# Tuning a minibinder against a Nocardia DUF3597 protein

The target is a DUF3597 domain-containing protein from Nocardia, or possibly one domain of it: MTGNQSTSDNVDTSTAETTNADSNGTDDRLVASLREVGLSDRQIDGLARALDADGHVGQNGTFGPKVSGWLFRFRTEEATSVVAAVIALLTNHLGLPTTS

The starting design is a minibinder of 94 residues: SLRNALIRATFAKIGARINYLIALAKRLIKKHPGHAAELKEVLSILQFALKINNNLKSLHKHDTSPDANDDIESMFDEITRALDKHERTLDLFA

Predicted complex (target, then binder):
């Protein structure tokens, strides 16, 4: 049973300073984290388009359809550990509950 | 509508096929310990496909617009191609 848990909009990450969270679909921290994991610019661009298309929110406690589709294609191409790292980053970015 | 009913039926057909292939992969892992790593990778992909199919099924309950249905039907094609590929791989070990 996949999680049908309550959705929530996350507040910005806490820092020592109050900083603006950019919710407009450009998030330099997410992009930097994805590059650190090993995603190419093409992969990051595709994910960014999927996030834009889904509205940068989770849907019904899970990823929206465009992000889900991108994740499936990505899973068929990449090692399990890389996919798990990307899922964790996206889960935090979208404020989704952690599921396995 | 007829399209929505067909989409719901396709989720069920794909789900059943994925579960069949998961069971097959698990049996082949036990039968072929020398190839367990490769077969476990196939199993992991199948388990992920099942999760995606179930997530899309849940989303379809809440959004049956033509654009959402187009996305789902495209995903059916992608999932089916992946299942065809990995079934061929499993058949080599049957």
């Amino acid at each position: 049973m996949t999680g049908n848990q309550s959705t929530s909009d996350n507040v910005d990450t806490s820092t020592a300073e109050t900083t603006n969270a950019d919710s407009n679909g450009t998030d330099d921290r997410l992009v930097a984290s994805l590059r650190e994991v090993g995603l190419s610019d093409r992969q990051i661009d595709g994910l960014a388009r999927a996030l834009d298309a889904d509205g940068h929110v989770g849907q019904n406690g899970t990823f929206g359809p465009k992000v889900s589709g991108w994740l499936f294609r990505f899973r068929t191409e990449e090692a399990t550990s890389v996919v798990a790292a990307v899922i964790a980053l996206l889960t935090n970015h979208l404020g989704l509950p952690t599921t396995s | 509508s007829l399209r929505n009913a067909l989409i719901r039926a396709t989720f069920a057909k794909i789900g059943a096929r994925i579960n069949y292939l998961i069971a097959l992969a698990k049996r082949l892992i036990k039968k072929h310990p020398g190839h367990a790593a490769e077969l476990k990778e196939v199993l992991s992909i199948l388990q992920f496909a099942l999760k995606i199919n179930n997530n899309l099924k849940s989303l379809h309950k809440h959004d049956t617009s033509p654009d959402a249905n187009d996305d789902i039907e495209s995903m059916f094609d992608e999932i089916t191609r992946a299942l065809d590929k990995h079934e061929r791989t499993l058949d080599l070990f049957a």

The site on the target combines a loop, which includes V57, N60, T62, F63 and G64, with a helical surface running from P65 to I87. It offers nonpolar side chains such as L71 and F72, small residues such as S68 and G69, and positive charges at K66, R73 and R75.

Every structure and binding outcome here is predicted by computer, and none is measured. Each step makes one mutation in the running best, the best design found up to that point. At the outset that is the starting design, which cannot be placed on the target with any confidence.

## Along the binder's second helix

Step 1 is E41Q, and this variant is predicted to bind the target about as tightly as the running best. Glutamine removes a negative charge from helix 2 while keeping much the same size and shape. Neither version settles into a reliable position on the target, so there are no contacts to compare. The binder keeps E41.

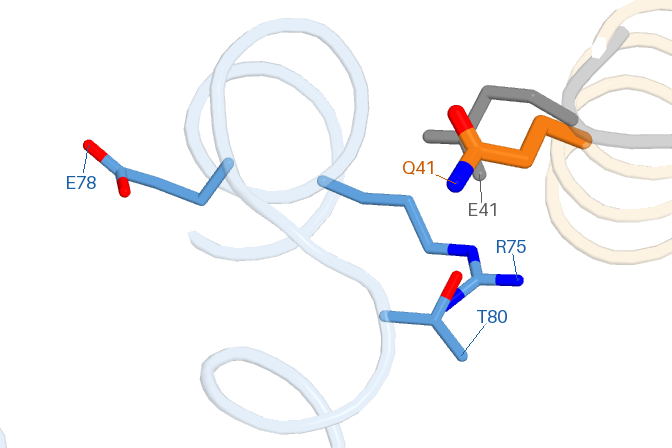
Binder mutation E41Q with target R75, E78 and T80, showing the old side chain in gray, the new one in orange and the target's residues in blue. The close-ups each come from a single predicted structure, whose polar contacts are dashed; a bond that most other predictions lack is treated as absent in the text.

In step 2, K51F is expected to leave the binder far better able to bind the target. With lysine at this helix 2 position the docking is uncertain. With phenylalanine a defined complex appears, in which the new ring just grazes target F63.

So light a touch does not explain so large a gain. One possibility is that trading a flexible, charged side chain for a nonpolar ring makes this whole face of the helix easier to bury. K51F is carried forward into the running best.

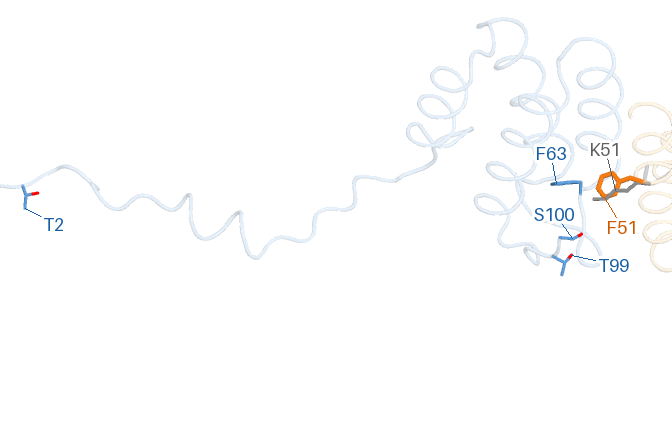
Binder mutation K51F with target T2, F63, T99 and S100.

Taken on its own, I52F in step 3 appears to strongly disfavor binding in the prediction. The binder's I52 rests against target S68 and F72, one helical turn apart, and with phenylalanine there the complex can no longer be modelled reliably. Both side chains are hydrophobic, so the likely trouble is shape: a broad, rigid ring may not fit where isoleucine does. I52 stays.

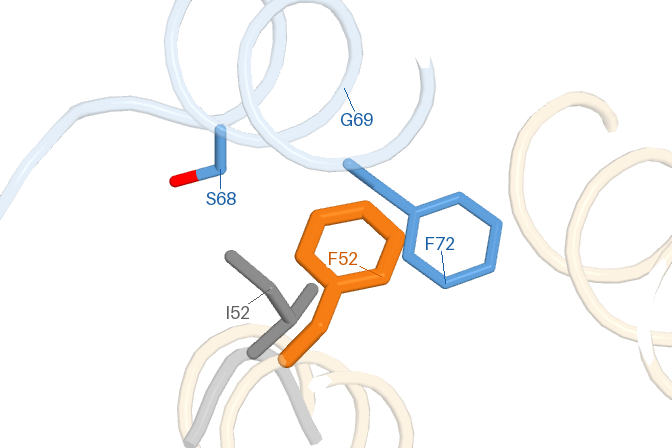
Binder mutation I52F with target S68, G69 and F72.

Step 4 checks A49K in silico, and it looks like a large downgrade in predicted binding. The methyl group of binder A49 lies against target F72, whereas the lysine variant has no dependable placement. Lysine is much longer and carries a charge that is costly to shield from water, and either feature could make it a poor neighbor for that ring. The binder keeps A49.

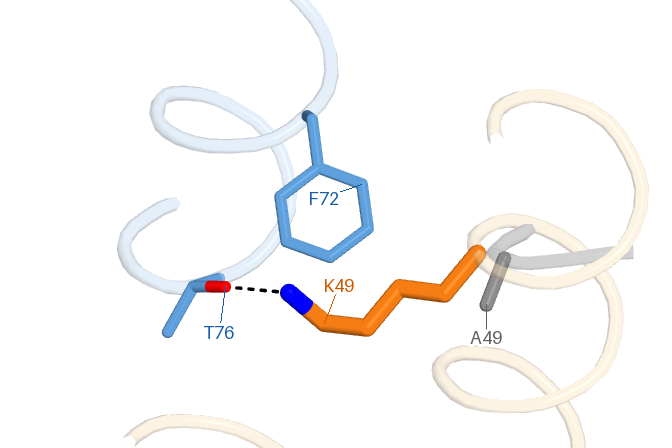
Binder mutation A49K with target F72 and T76.

## Around the target's loop and the start of its helix

Introduced into the binder in step 5, S58A leaves the predicted affinity about where it was. Binder S58, on helix 2, hydrogen bonds to target N60 through both its side chain and its backbone, while alanine only brushes that residue. These bonds seem to be worth little, perhaps because water can satisfy the same groups just as well. With nothing gained, S58 remains.

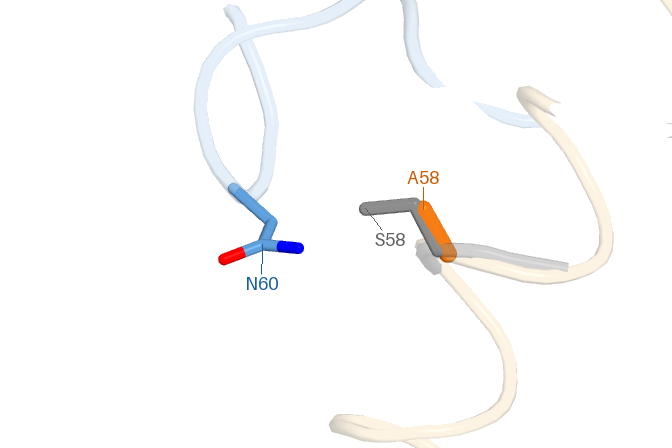
Binder mutation S58A with target N60.

Step 6 is A68I, and modelling against the target places it far above the running best. The binder's A68, on helix 3, has no lasting contact with the target, but isoleucine reaches the ring of target P65. Proline presents a compact nonpolar surface, a natural partner for a branched hydrocarbon side chain.

The contacts of helix 2 shift too. Binder N55 gives up a hydrogen bond to target T62 and settles against target F63, binder L56 meets target S68, and binder L59 leaves target Q59 and T62. The gain may therefore reflect a reseating of the binder as well as the new contact. A68I joins K51F in the running best.

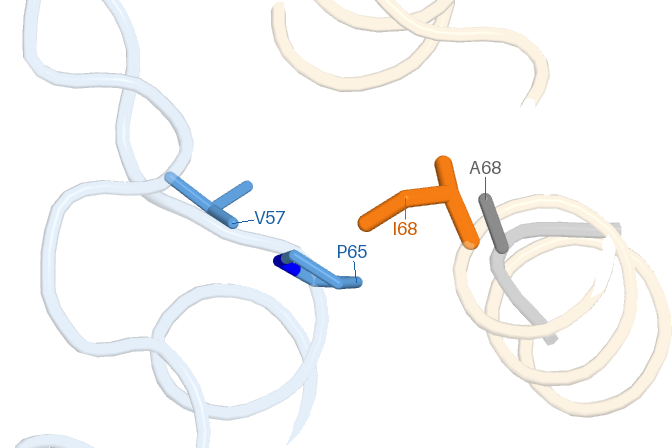
Binder mutation A68I with target V57 and P65.

The N55Y variant of step 7 is predicted to bind far less tightly than the running best. The binder's N55 lies against target T62 and F63, and hydrogen bonds to the F63 backbone and to target S68. Tyrosine keeps the packing and a backbone bond but loses the bond to S68, and binder I52 also loses touch with that serine.

A reasonable reading is that the compact amide bridges the target's loop and helix, while the larger ring props this part of the interface apart. N55 is retained.

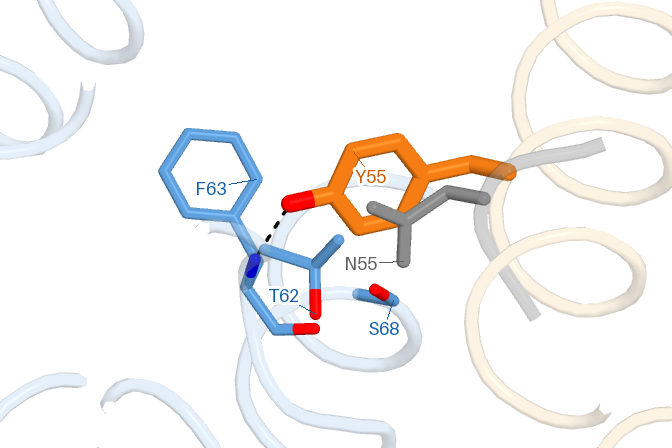
Binder mutation N55Y with target T62, F63 and S68.

In step 8, L56S is expected to leave the binder much less able to bind. Binder L56 covers target P65 and S68, and the short, polar serine holds on to neither. Binder N55 also loses its packing and backbone hydrogen bond with target F63, and binder M75 comes away from target F72.

New contacts form, from binder N55, L59 and E78 to target T62, Q59 and F72 respectively, but they evidently do not compensate. The leucine probably both fills space and keeps its neighbors aligned with the target. It stays in the running best.

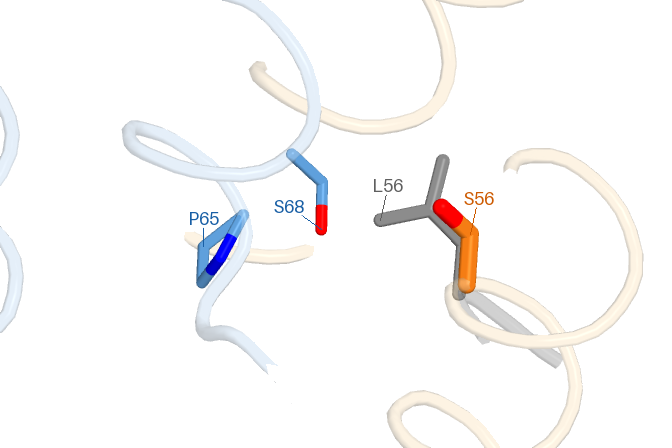
Binder mutation L56S with target P65 and S68.

Taken alone, F51I in step 9 is predicted to disfavor binding. In the current complex, binder F51 sits against target F63 and I87, while isoleucine makes no persistent contact. Of the lysine, isoleucine and phenylalanine seen here, the predictions prefer the ring, which suggests that this position needs reach as well as nonpolar character. F51 is kept.

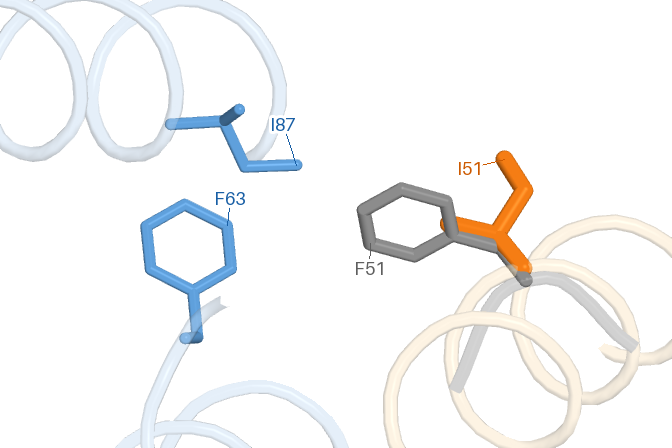
Binder mutation F51I with target F63 and I87.

## Facing target F72 and R75

Step 10 puts I45L through the calculation, and it looks like an upgrade in predicted binding. The binder's I45, on helix 2, only skims target R75, whereas leucine lies properly against it. A hydrogen bond from binder S44 to target T80 is lost along the way.

Leucine branches one carbon farther from the backbone than isoleucine does. That generally suits a helix better, and here it may also help the side chain reach the long stem of the arginine. The running best now carries I45L, K51F and A68I.

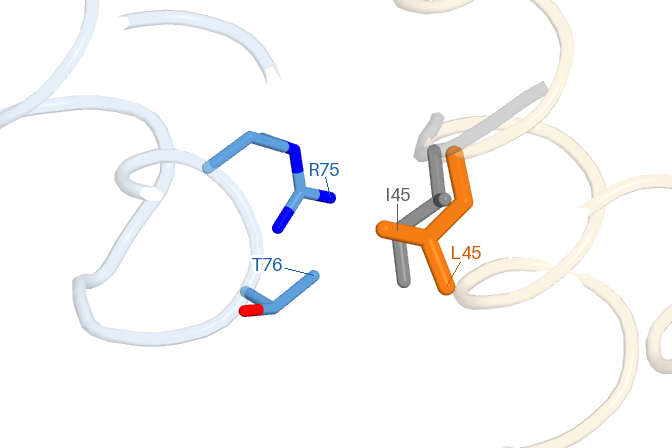
Binder mutation I45L with target R75 and T76.

Introduced in step 11, M75S gives a computed affinity that is essentially conserved. Binder M75, on helix 3, stretches across target G69 and F72, and serine keeps no regular contact with either. The methionine's packing apparently adds little, even though it looks useful in the structure. The running best is unchanged.

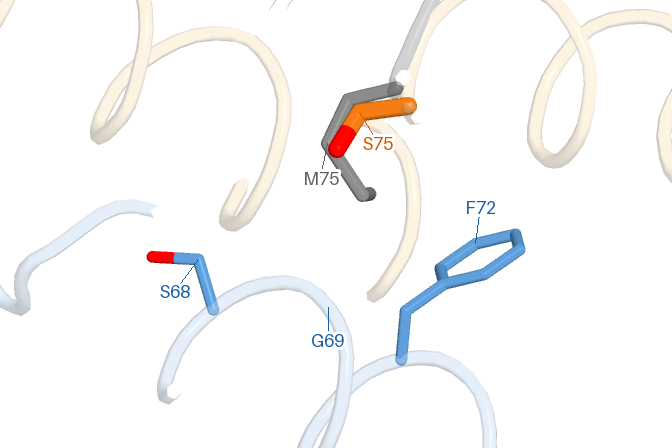
Binder mutation M75S with target S68, G69 and F72.

Step 12 tries M75Y at the same position, and the prediction places it level with the running best. Tyrosine also fails to hold the methionine's contacts with target G69 and F72. Elsewhere, binder L59 picks up target V57, and binder F48 loses target F72. Since a small residue and a large one both match methionine, this position seems tolerant. M75 stays.

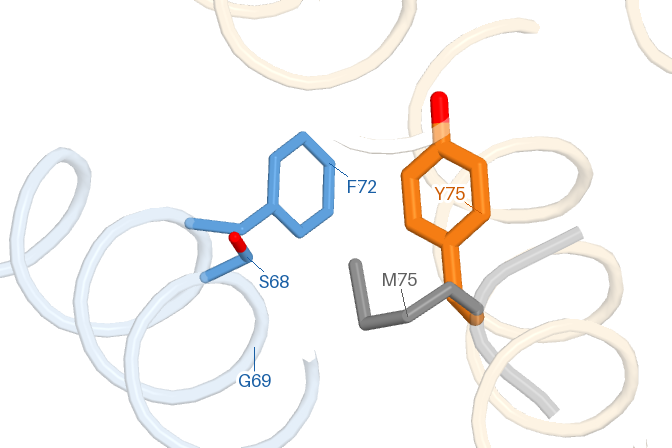
Binder mutation M75Y with target S68, G69 and F72.

## The loop end and the arginine end of the site

The L59V variant in step 13 is modelled as binding about as tightly as the running best. Binder L59, on helix 2, touches target G64 and P65 where the loop meets the helix. The shorter valine keeps only G64, while binder S58 gains a contact with target T62. A smaller nonpolar side chain seems adequate here, but it brings no advantage and L59 remains.

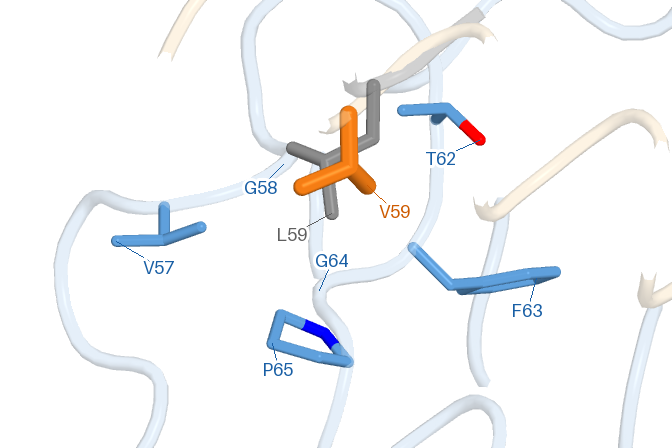
Binder mutation L59V with target V57, G58, T62, F63, G64 and P65.

In step 14, E78Q is expected to leave the binder about as able to bind as before. The binder's E78, on helix 3, forms a salt bridge with target R73, whereas neutral glutamine makes only glancing contact with target F72 and R73. Charged groups give up favorable interactions with water when they pair, which may be why this bridge counts for so little. The binder keeps E78.

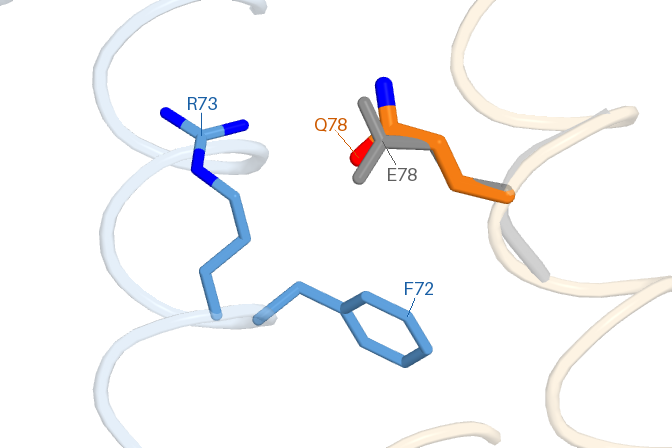
Binder mutation E78Q with target F72 and R73.

On its own, L45R in step 15 appears neutral for predicted binding. Where binder L45 rests on target R75, arginine puts one positive charge close to another, and the hydrogen bond from binder S44 to target T80 returns.

That bond may offset some repulsion. Arginine also shares leucine's liking for helices and its lack of a branch next to the backbone, which could explain why it matches leucine where isoleucine falls short. L45 is retained.

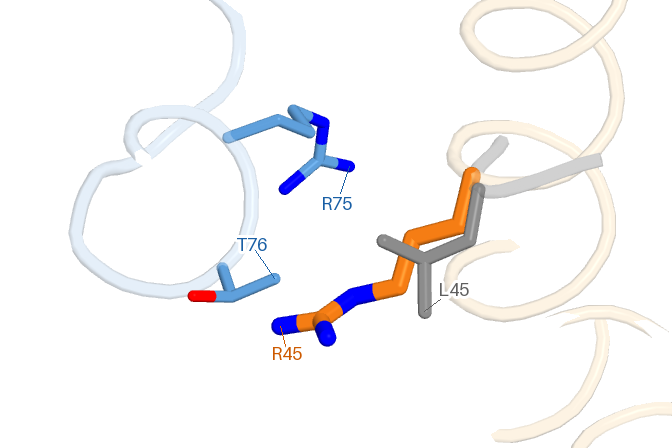
Binder mutation L45R with target R75 and T76.

Checked in silico in step 16, I79E looks like a wash for predicted binding. Binder I79, on helix 3, leans on target F72, and glutamate does the same. Binder L59 gains target V57, while binder F48 loses target F72. The glutamate's methylene groups may supply the contact while its charged tip stays in water. I79 stays in place.

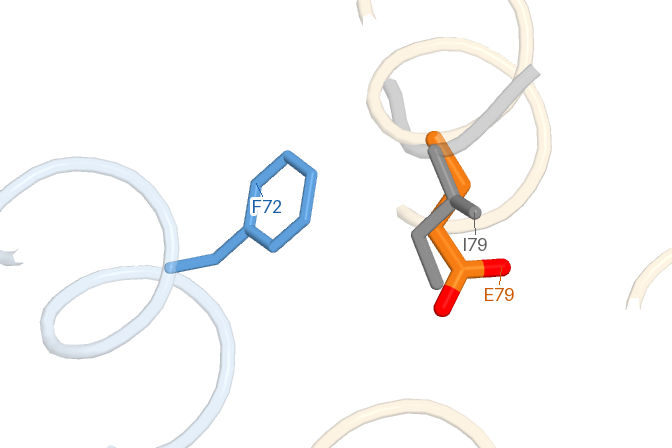
Binder mutation I79E with target F72.

Introduced in step 17, L59K gives a predicted affinity that is compromised. Lysine still lies against target G64 and P65, as leucine does, but binder I68 loses its contact with target V57. Given that valine is tolerated at binder position 59, the likely problem is a long, charged side chain disturbing a nonpolar patch. The binder keeps L59.

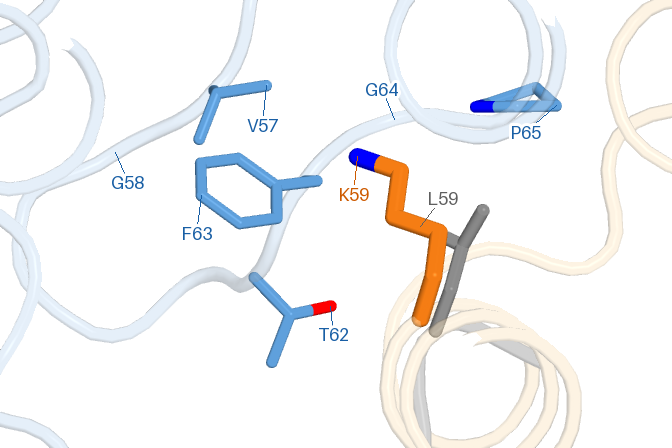
Binder mutation L59K with target V57, G58, T62, F63, G64 and P65.

## The whole interface

The best design overall carries I45L, K51F and A68I: SLRNALIRATFAKIGARINYLIALAKRLIKKHPGHAAELKEVLSLLQFALFINNNLKSLHKHDTSPDINDDIESMFDEITRALDKHERTLDLFA

It is predicted to bind far better than the starting design, and its interface is modelled with confidence. Binder helix 2 runs along the site from target R75 to target N60, while helix 3 follows beside it from target V57 and P65 to F72 and R73.

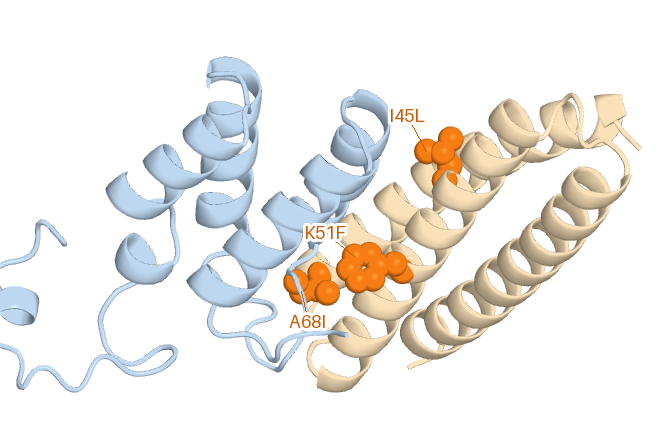
The whole final complex, with the target in pale blue, the binder in pale orange and the side chains that differ from the start as orange spheres.

For this target, the predictions favor well-fitted nonpolar side chains. They prefer an aromatic ring at binder position 51, reaching toward target I87 and F63, and an isoleucine at binder position 68 against target V57 and P65. At binder position 45, beside target R75, leucine does better than isoleucine, and arginine does about as well as leucine.

They also favor keeping the binder residues gathered around target S68: isoleucine at 52, a compact hydrogen-bonding asparagine at 55 and leucine at 56. Nearby, binder position 59 suits a nonpolar residue such as leucine or valine. Binder F48 lies across target L71, F72, R75, V83 and I87, and binder D71 forms a salt bridge with target K66, but neither is mutated, so their importance is untested. Binder positions 58, 75, 78 and 79 accept the substitutions tried, even when a hydrogen bond or salt bridge disappears.

What the predictions disfavor in the binder is a bulky ring at 52 or 55, a lysine at 49, 51 or 59, and a side chain at 51 or 56 that is too short to reach the target.